# Reading a minibinder's grip on a DUF6894 protein

One glutamine on a strand of the target reaches past the binder's side chains to hydrogen-bond with the backbone of a helix. It belongs to a DUF6894 domain-containing protein from Alphaproteobacteria, and the helix belongs to a 64-residue minibinder.

Target sequence: MPRFFLHQQTRTSRIDDPEGSDLPDLAAARGEAVRAARQLLAAALLEGVDPQGVGFEISDEWGCNLLYVAFRDVLPPSFCDPPVGTAW

Starting binder: QEEKLKEKMSNFLISINRKVAKIAKEIKEEEKKNGKGSKEAKELRKTARYLTQFAILIAKEALQ

Modelled complex:
Amino acid sequence: MPRFFLHQQTRTSRIDDPEGSDLPDLAAARGEAVRAARQLLAAALLEGVDPQGVGFEISDEWGCNLLYVAFRDVLPPSFCDPPVGTAW
Amino acid sequence: QEEKLKEKMSNFLISINRKVAKIAKEIKEEEKKNGKGSKEAKELRKTARYLTQFAILIAKEALQ
Repeated sequence: MPRFFLHQQTRTSRIDDPEGSDLPDLAAARGEAVRAARQLLAAALLEGVDPQGVGFEISDEWGCNLLYVAFRDVLPPSFCDPPVGTAW
Repeated sequence: QEEKLKEKMSNFLISINRKVAKIAKEIKEEEKKNGKGSKEAKELRKTARYLTQFAILIAKEALQ
């Protein structure tokens, strides 16, 4: 079973995932990142903290970056206003 | 303004540490009840890991 590492990062800082997770594929790793991001955002919101620019960088066991999941993109669509005057 | 932001950050870090401590107790209870291979205990460990990393990341941002 492949191992994926969910590193947390901002524009200026990064904390590597020291252990990783054994998951069947990248879609499963993205699902875990989305679920985790929602939990972390909930913790921040309870204290009035806005962790701007935070996301998970998902890499494989060789260090190849595969996918980025921004925390602000894991919210329900109604929290993310579409750009004014543009189609989806 | 700056002092209120530092106090808010300190309260956030304390809150995260308390959450992680509670999860550690839940893991112990789950493993006593259902064994060390428990799926719930593994998920709780992942949550605690992500919370700890999140606290470290936010602390690093505050020092910049």

Nothing here is measured in a lab: all structures and outcomes are computed. Each variant is built on the best design so far and compared with it. Swaps are always in the binder, and the residues they touch, including that glutamine, Gln8, are the target's.

## The middle of the interface

Binder Phe54, on helix 2, sits against target Leu40, Ala44, Pro51 and Phe71, while binder Leu57 lies along Gln8 to Thr10, Ser13 to Ile15, and Val54. Does p.Phe54Ile + p.Leu57Trp strengthen, weaken or preserve binding?

Prediction: Weakens it greatly, by this estimate. No reliable bound arrangement emerges. Isoleucine may underfill one hollow or tryptophan crowd the other, but the pair doesn't separate these effects.

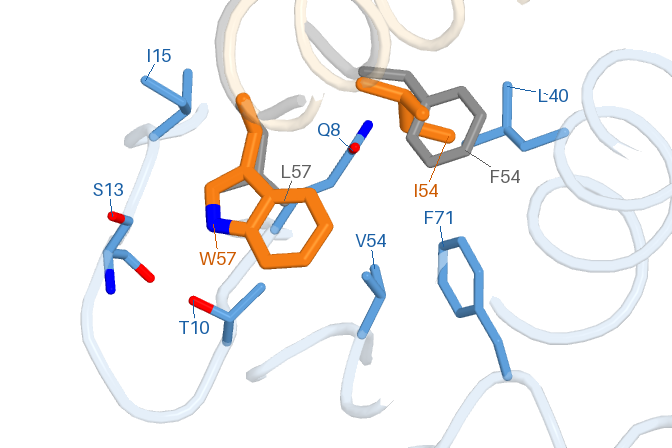
Swaps p.Phe54Ile + p.Leu57Trp overlaid on the earlier pose, with old side chains gray, new ones orange, and target residues, including Gln8, Ile15 and Phe71, blue. Only one of the repeated predictions is pictured each time, with dashes for its possible hydrogen bonds; a bond that most other predictions lack is treated as absent in the text.

On helix 1, binder Phe12 covers target Ala44, Glu47 and Val49; on helix 2, binder Gln53 touches Ile15. Is p.Phe12Ala + p.Gln53Thr tolerated without loss of affinity?

Prediction: No, much of the modelled affinity is lost. Ala12 reaches only Glu47, while Thr53 touches Gln8 and Ile15. Uncovering the nonpolar Ala44 and Val49 is a plausible cost, though threonine, which suits helices poorly, may contribute.

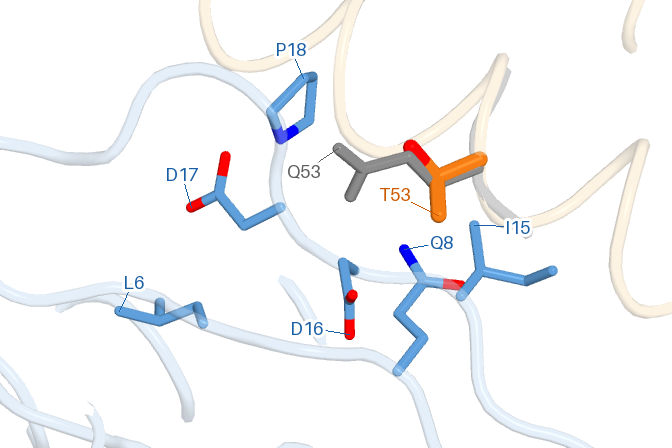
The p.Gln53Thr swap beside target Gln8, Ile15 and Pro18.

Binder Leu57 nestles between target Val54 and the stretch from Gln8 to Ile15. Might p.Leu57Arg be expected to bind more poorly?

Prediction: Yes, far poorer binding is expected. The binder can't be placed with confidence, suggesting that this snug spot has trouble burying a long, charged side chain.

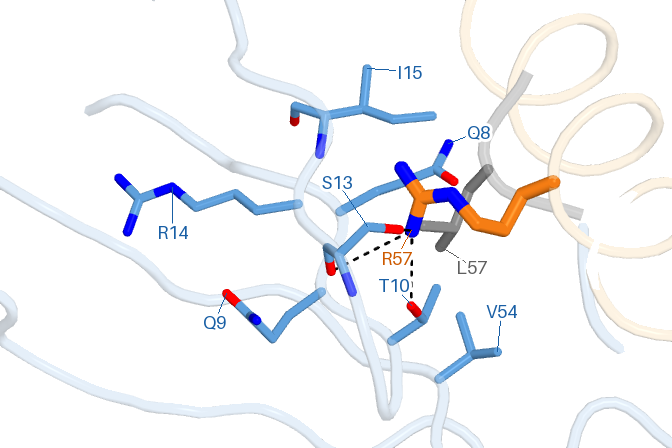
The p.Leu57Arg swap among target Gln8, Thr10, Ile15 and Val54.

Binder Gln53 leans on target Ile15, and its neighbor Phe54 fills the hollow by Leu40 and Phe71. Is p.Gln53Ser + p.Phe54Leu worse at binding than the best design so far?

Prediction: Yes, it is computed to be much worse, with no dependable pose. Both side chains shrink, so lost packing is a likely cause.

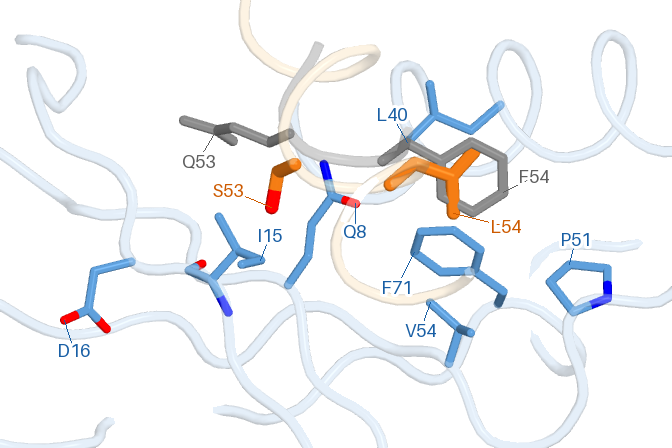
Swaps p.Gln53Ser + p.Phe54Leu overlaid on the earlier pose, near target Ile15, Leu40 and Phe71.

Binder Gln53 is polar, yet its partner is the target's nonpolar Ile15. Is p.Gln53Leu a neutral change as far as binding goes?

Prediction: No, it's predicted to be beneficial. Leu53 keeps Ile15 and adds Pro18, although some packing elsewhere drops away. Leucine probably matches these hydrocarbon surfaces better than an amide does. This swap is carried forward.

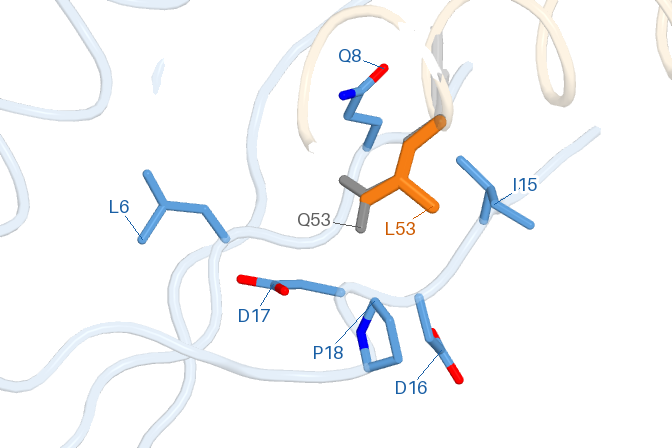
The p.Gln53Leu swap beside target Ile15, Asp17 and Pro18.

Binder Tyr50 rests against target Leu6, Ala36 and Leu40, touches Glu32, and hydrogen-bonds to Ser21 and Glu32. Is binding lost with p.Tyr50Phe?

Prediction: Yes, modelled binding declines. Phe50 keeps the nonpolar contacts and its backbone bond to Gln8 but loses Ser21 and Glu32, and binder Arg49 also lets go of Ser21. Since only a hydroxyl is removed, those polar links appear to matter.

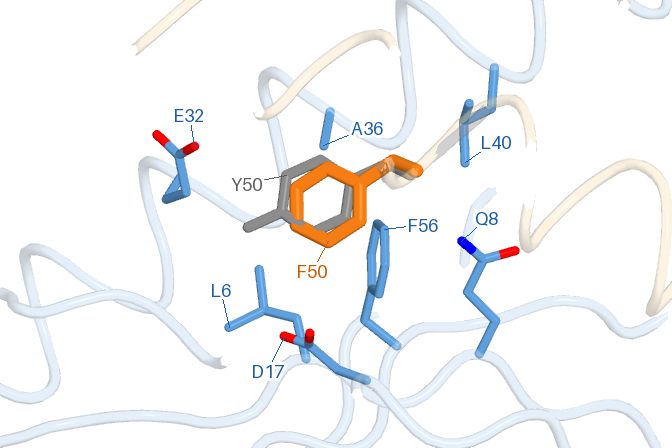
The p.Tyr50Phe swap among target Leu6, Glu32, Ala36 and Leu40.

## Where both binder helices meet the target

Binder Ser15 hydrogen-bonds to target Glu47, and binder Phe54 occupies the hollow lined by Leu40, Ala44, Pro51 and Phe71. What is the best estimate for p.Ser15Asn + p.Phe54Arg: stronger, weaker or preserved binding?

Prediction: Far weaker, by this estimate, and the binder's position becomes uncertain. A charge in that oily hollow is the likelier problem, though Asn15 isn't tested alone.

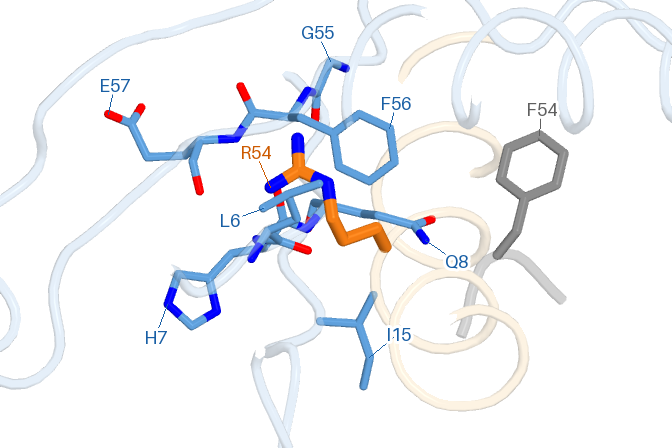
The p.Phe54Arg swap overlaid on the earlier pose, near target Leu6, Gln8 and Phe56.

Binder Phe12 lies over target Ala44, Glu47 and Val49, and binder Ile58 meets Pro51. Is p.Phe12Leu + p.Ile58Met tolerated without loss of affinity?

Prediction: Yes, and predicted affinity even improves. Leu12 keeps the old partners and adds Ala43, while Met58 only grazes Thr10, Pro51 and Val54. Helix 1 gives up hydrogen bonds to target Glu47 and Gly48, so a better nonpolar fit may be compensating. Neither swap can claim the gain alone, and both are carried forward.

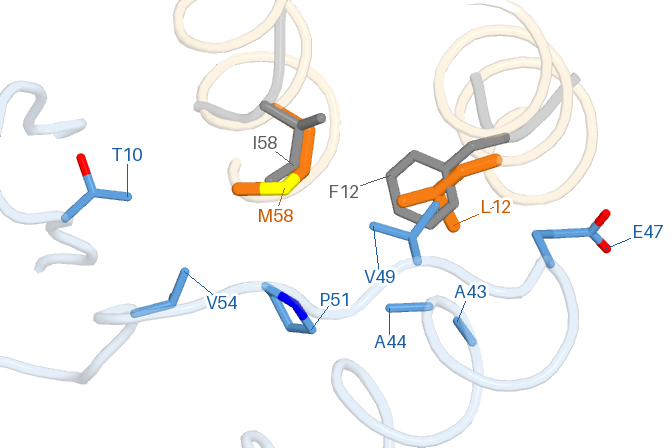
Swaps p.Phe12Leu + p.Ile58Met with target Ala43, Ala44, Val49 and Pro51.

## The charged edge and the neighboring hollow

Binder Glu43 forms a salt bridge with target Arg35 but also sits near the like-charged Glu32. Might p.Glu43Lys be expected to bind more poorly?

Prediction: No; similar binding is expected. Lys43 finds no lasting partner, so losing an attraction and a repulsion may roughly cancel out. Glu43 stays.

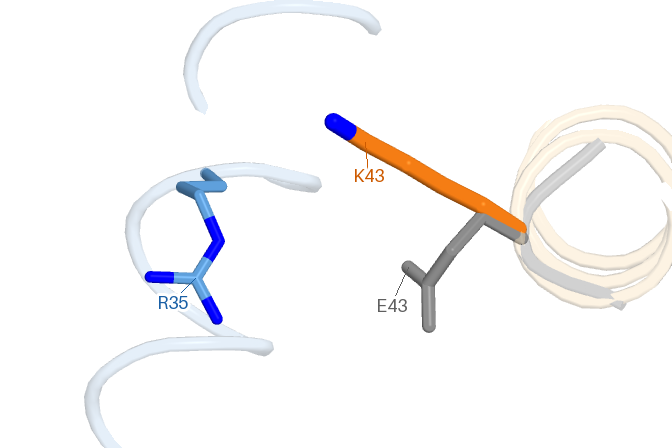
The p.Glu43Lys swap with target Arg35.

Binder Lys46 pairs with target Glu32, while binder Arg49 forms salt bridges with Asp17 and Glu19 and hydrogen-bonds to Ser21 and the Gly20 backbone. Is p.Lys46Asn + p.Arg49Asn worse at binding than the best design so far?

Prediction: Yes, it is predicted to be far worse. No trustworthy complex emerges. Short, neutral asparagines probably can't replace long, positive side chains on this acidic patch, though each swap's share is unknown.

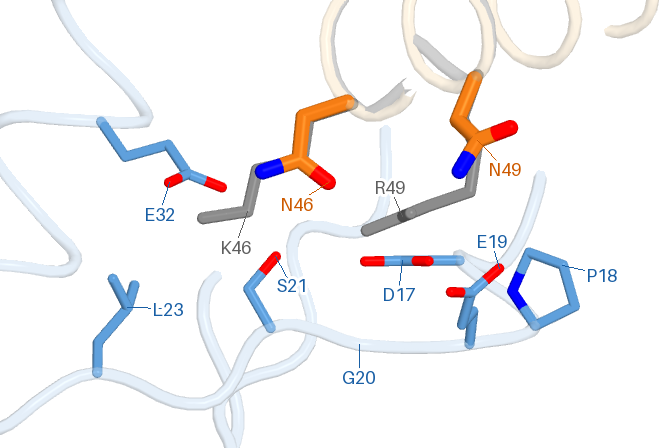
Swaps p.Lys46Asn + p.Arg49Asn overlaid on the earlier pose, near target Asp17, Glu19 and Glu32.

The ring of binder Phe54 spans target Leu40, Ala44, Pro51 and Phe71. Is p.Phe54Leu, by itself, neutral for binding?

Prediction: No, it's computed to be severely detrimental, leaving no convincing pose. Being nonpolar is apparently not enough here: the hollow seems to need the ring's size and flat shape.

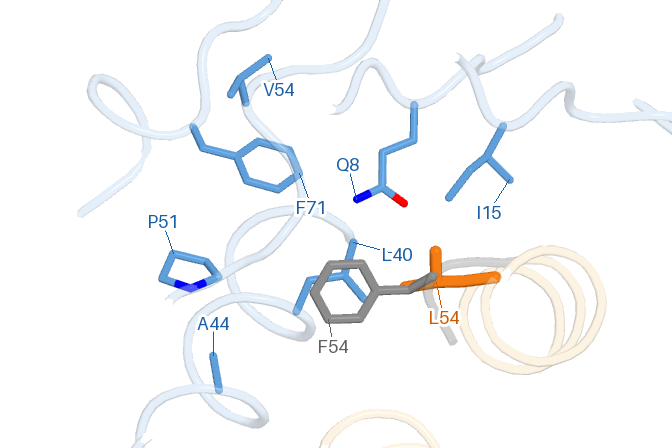
The p.Phe54Leu swap among target Leu40, Ala44, Pro51 and Phe71.

Binder Tyr50 combines packing against target Leu6, Ala36 and Leu40 with hydrogen bonds to Ser21 and Glu32. Is binding lost with p.Tyr50Arg?

Prediction: No, modelled binding is preserved. Arg50 gives up Leu6 and Leu40 but keeps Gln8, Ser21 and Ala36 and forms a salt bridge with Glu32. Unlike phenylalanine, it holds the polar partners, which may offset the lost packing. Tyr50 stays.

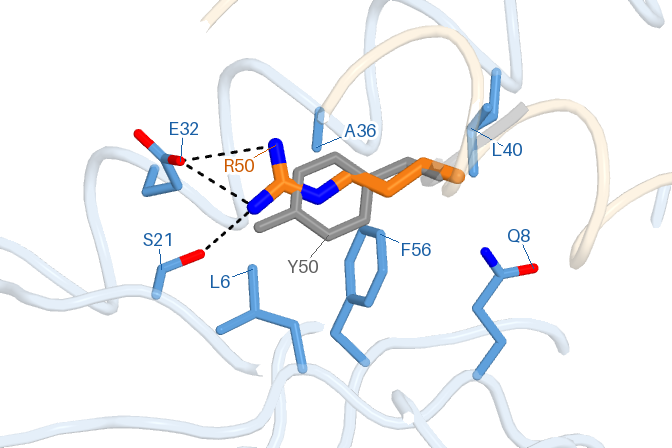
The p.Tyr50Arg swap among target Gln8, Ser21, Glu32 and Ala36.

## The flanks of the site

Near the end of helix 2, binder Lys60 touches target Ser13 and hydrogen-bonds to the Arg14 backbone. Does p.Lys60Arg strengthen, weaken or preserve binding?

Prediction: Preserves it, by this estimate. Arg60 loses Ser13 but makes the same backbone bond, suggesting that either donor will serve. The swap isn't kept.

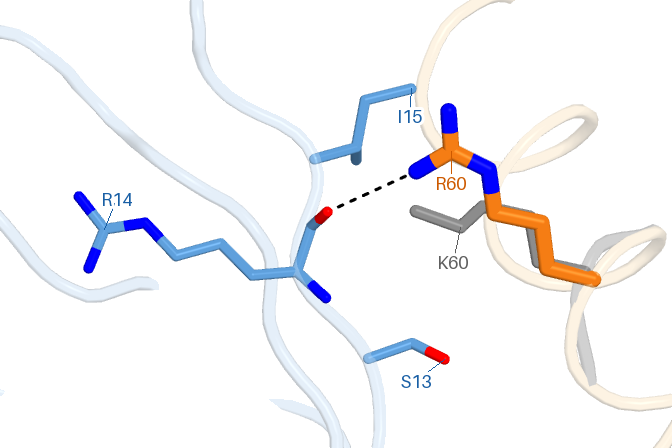
The p.Lys60Arg swap beside target Ser13, Arg14 and Ile15.

Binder Gln1 has no regular contact with the target, while binder Leu51 rests on Leu40. Is p.Gln1Ser + p.Leu51Tyr tolerated without loss of affinity?

Prediction: Yes, and computed affinity even improves. Ser1 still has no steady partner, and Tyr51 still meets Leu40, so the contacts don't explain the gain. The ring may cover the target's helix more fully, but its effect isn't isolated. Both swaps are carried forward.

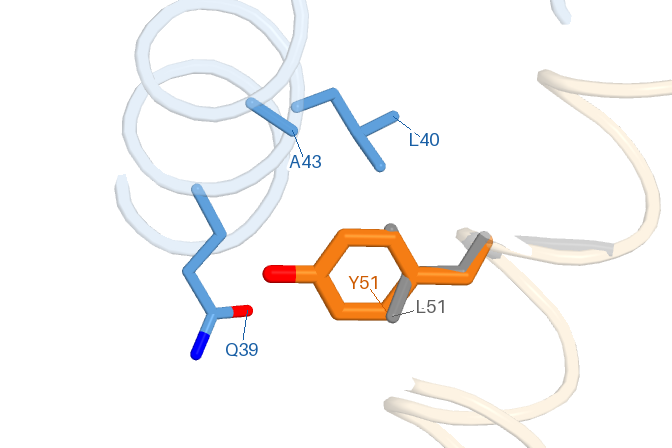
The p.Leu51Tyr swap beside target Gln39, Leu40 and Ala43.

Binder Thr47, on helix 2, only brushes target Gln39. Might p.Thr47Asp be expected to bind more poorly?

Prediction: Yes, much poorer binding is expected, and the pose is no longer reliable. So light a contact doesn't account for this. Perhaps aspartate destabilizes the helix, or its charge suits the acidic surroundings poorly.

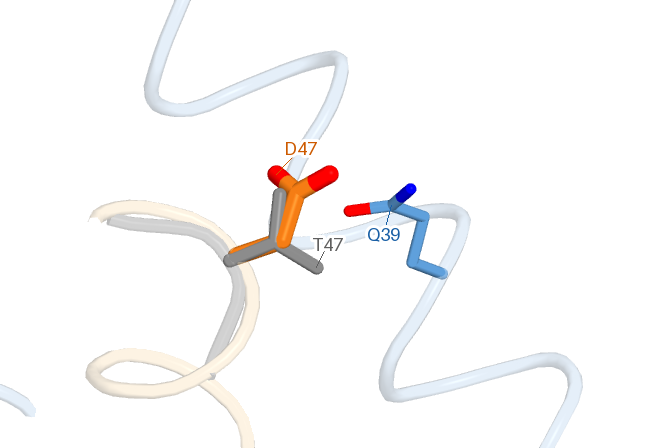
The p.Thr47Asp swap overlaid on the earlier pose, near target Gln39.

Binder Leu12 covers target Ala43, Ala44, Glu47 and Val49. Is p.Leu12Trp worse at binding than the best design so far?

Prediction: Yes, it is modelled as far worse. Trp12 loses Ala43 and keeps the rest, while binder Ser15 regains its hydrogen bond to Glu47. These modest shifts hardly explain the drop; the bulky ring may keep helix 1 from seating well.

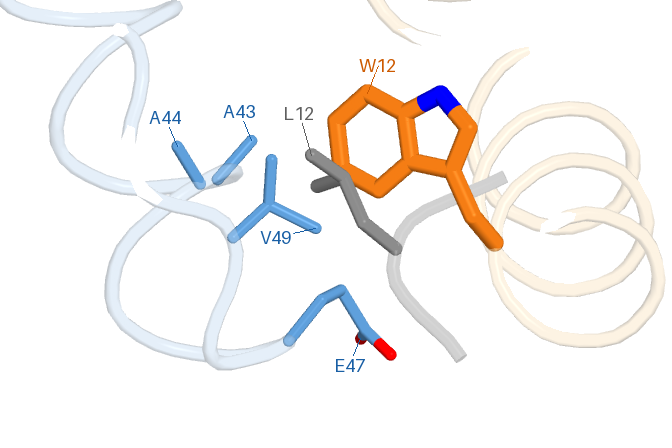
The p.Leu12Trp swap against target Ala43, Ala44, Glu47 and Val49.

## Along helix 2 from target Glu32

In the current model, binder Glu43 lies close to target Glu32, negative beside negative, without its earlier bridge to Arg35. Is p.Glu43Gln neutral as far as binding goes?

Prediction: Yes, it's predicted to be neutral. Gln43 just skims Glu32. Together with the lysine result, this suggests that charge matters little here. Glu43 remains.

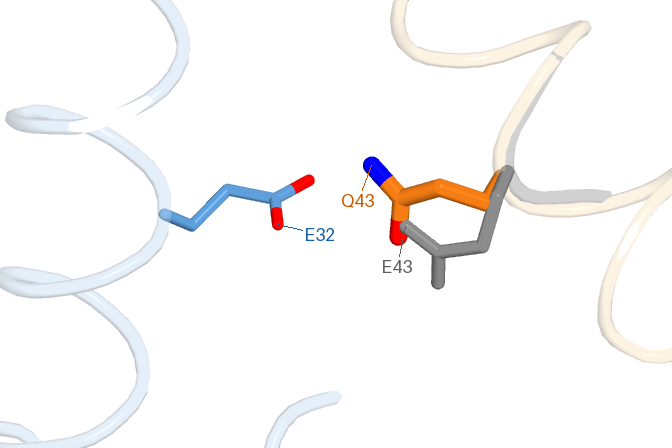
The p.Glu43Gln swap with target Glu32.

Binder Lys46 makes a salt bridge with target Glu32, and binder Phe54 sits among Leu40, Ala44, Pro51 and Phe71. Is binding lost with p.Lys46Arg + p.Phe54Leu?

Prediction: Yes, computed binding declines sharply, with no clear placement for the binder. Leu54 alone has a similar effect in an earlier variant, so this says little about Arg46.

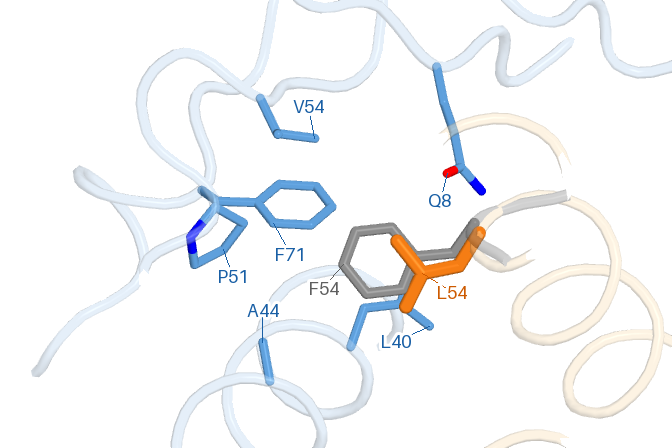
The p.Phe54Leu swap overlaid on the earlier pose, among target Leu40, Pro51 and Phe71.

Binder Tyr50 touches target Leu6 and Ala36 and hydrogen-bonds to Ser21 and Glu32, while binder Leu53 now meets Ile15, Asp17 and Pro18. Does p.Tyr50Met + p.Leu53Trp strengthen, weaken or preserve binding?

Prediction: Weakens it greatly, by this estimate. Met50 settles against Ala36, Gln39 and Leu40 without the side-chain hydrogen bonds, and Trp53 keeps only Ile15 and Pro18. Binder Lys46 trades its Glu32 salt bridge for a bond to Ser21. The disrupted polar network is a likely cause, though tryptophan's bulk may add to it.

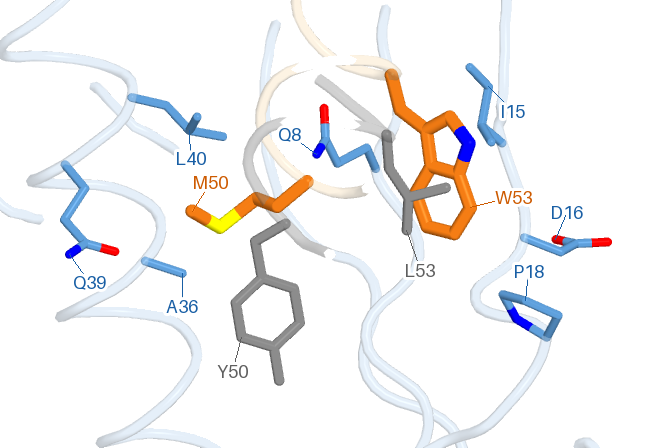
Swaps p.Tyr50Met + p.Leu53Trp with target Ile15, Pro18, Ala36 and Leu40.

## The whole interface

The best design overall carries p.Gln1Ser + p.Phe12Leu + p.Leu51Tyr + p.Gln53Leu + p.Ile58Met. It is predicted to bind far better than the starting binder, with a confidently modelled interface.

Final binder: SEEKLKEKMSNLLISINRKVAKIAKEIKEEEKKNGKGSKEAKELRKTARYYTLFAILMAKEALQ

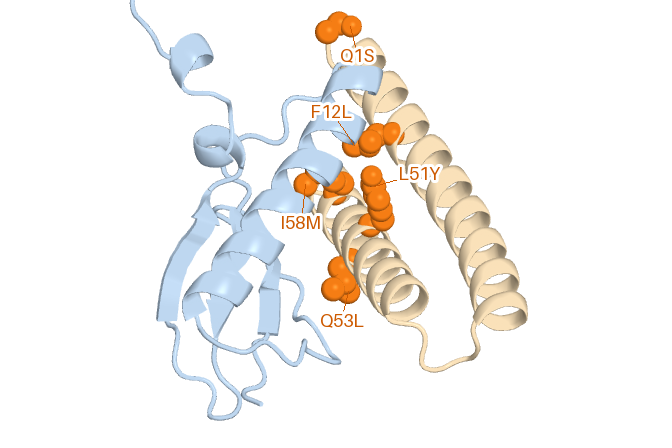
The final complex, with the target pale blue, the binder pale orange and side chains that differ from the start as orange spheres.

The predictions favor a closely fitted nonpolar face on the binder's helix 2: Phe54 in the hollow by target Leu40 and Phe71, Leu57 against the stretch from Gln8 to Ile15, and Leu53 over Ile15 and Pro18. On helix 1, they lean toward a medium-sized nonpolar side chain at position 12. Binder Leu12 with Met58, and Tyr51 with Ser1, are supported only as pairs.

Facing the target's acidic patch, they favor long, positive side chains at binder positions 46 and 49, judged together, and a residue at 50 that can bond to target Ser21 and Glu32, as tyrosine and arginine do. Binder position 43 is flexible about charge, and 60 accepts lysine or arginine.

The binder changes they argue against are losing the ring at 54, putting arginine at 57 or aspartate at 47, stripping the polar tip from 50, and enlarging 12 to tryptophan.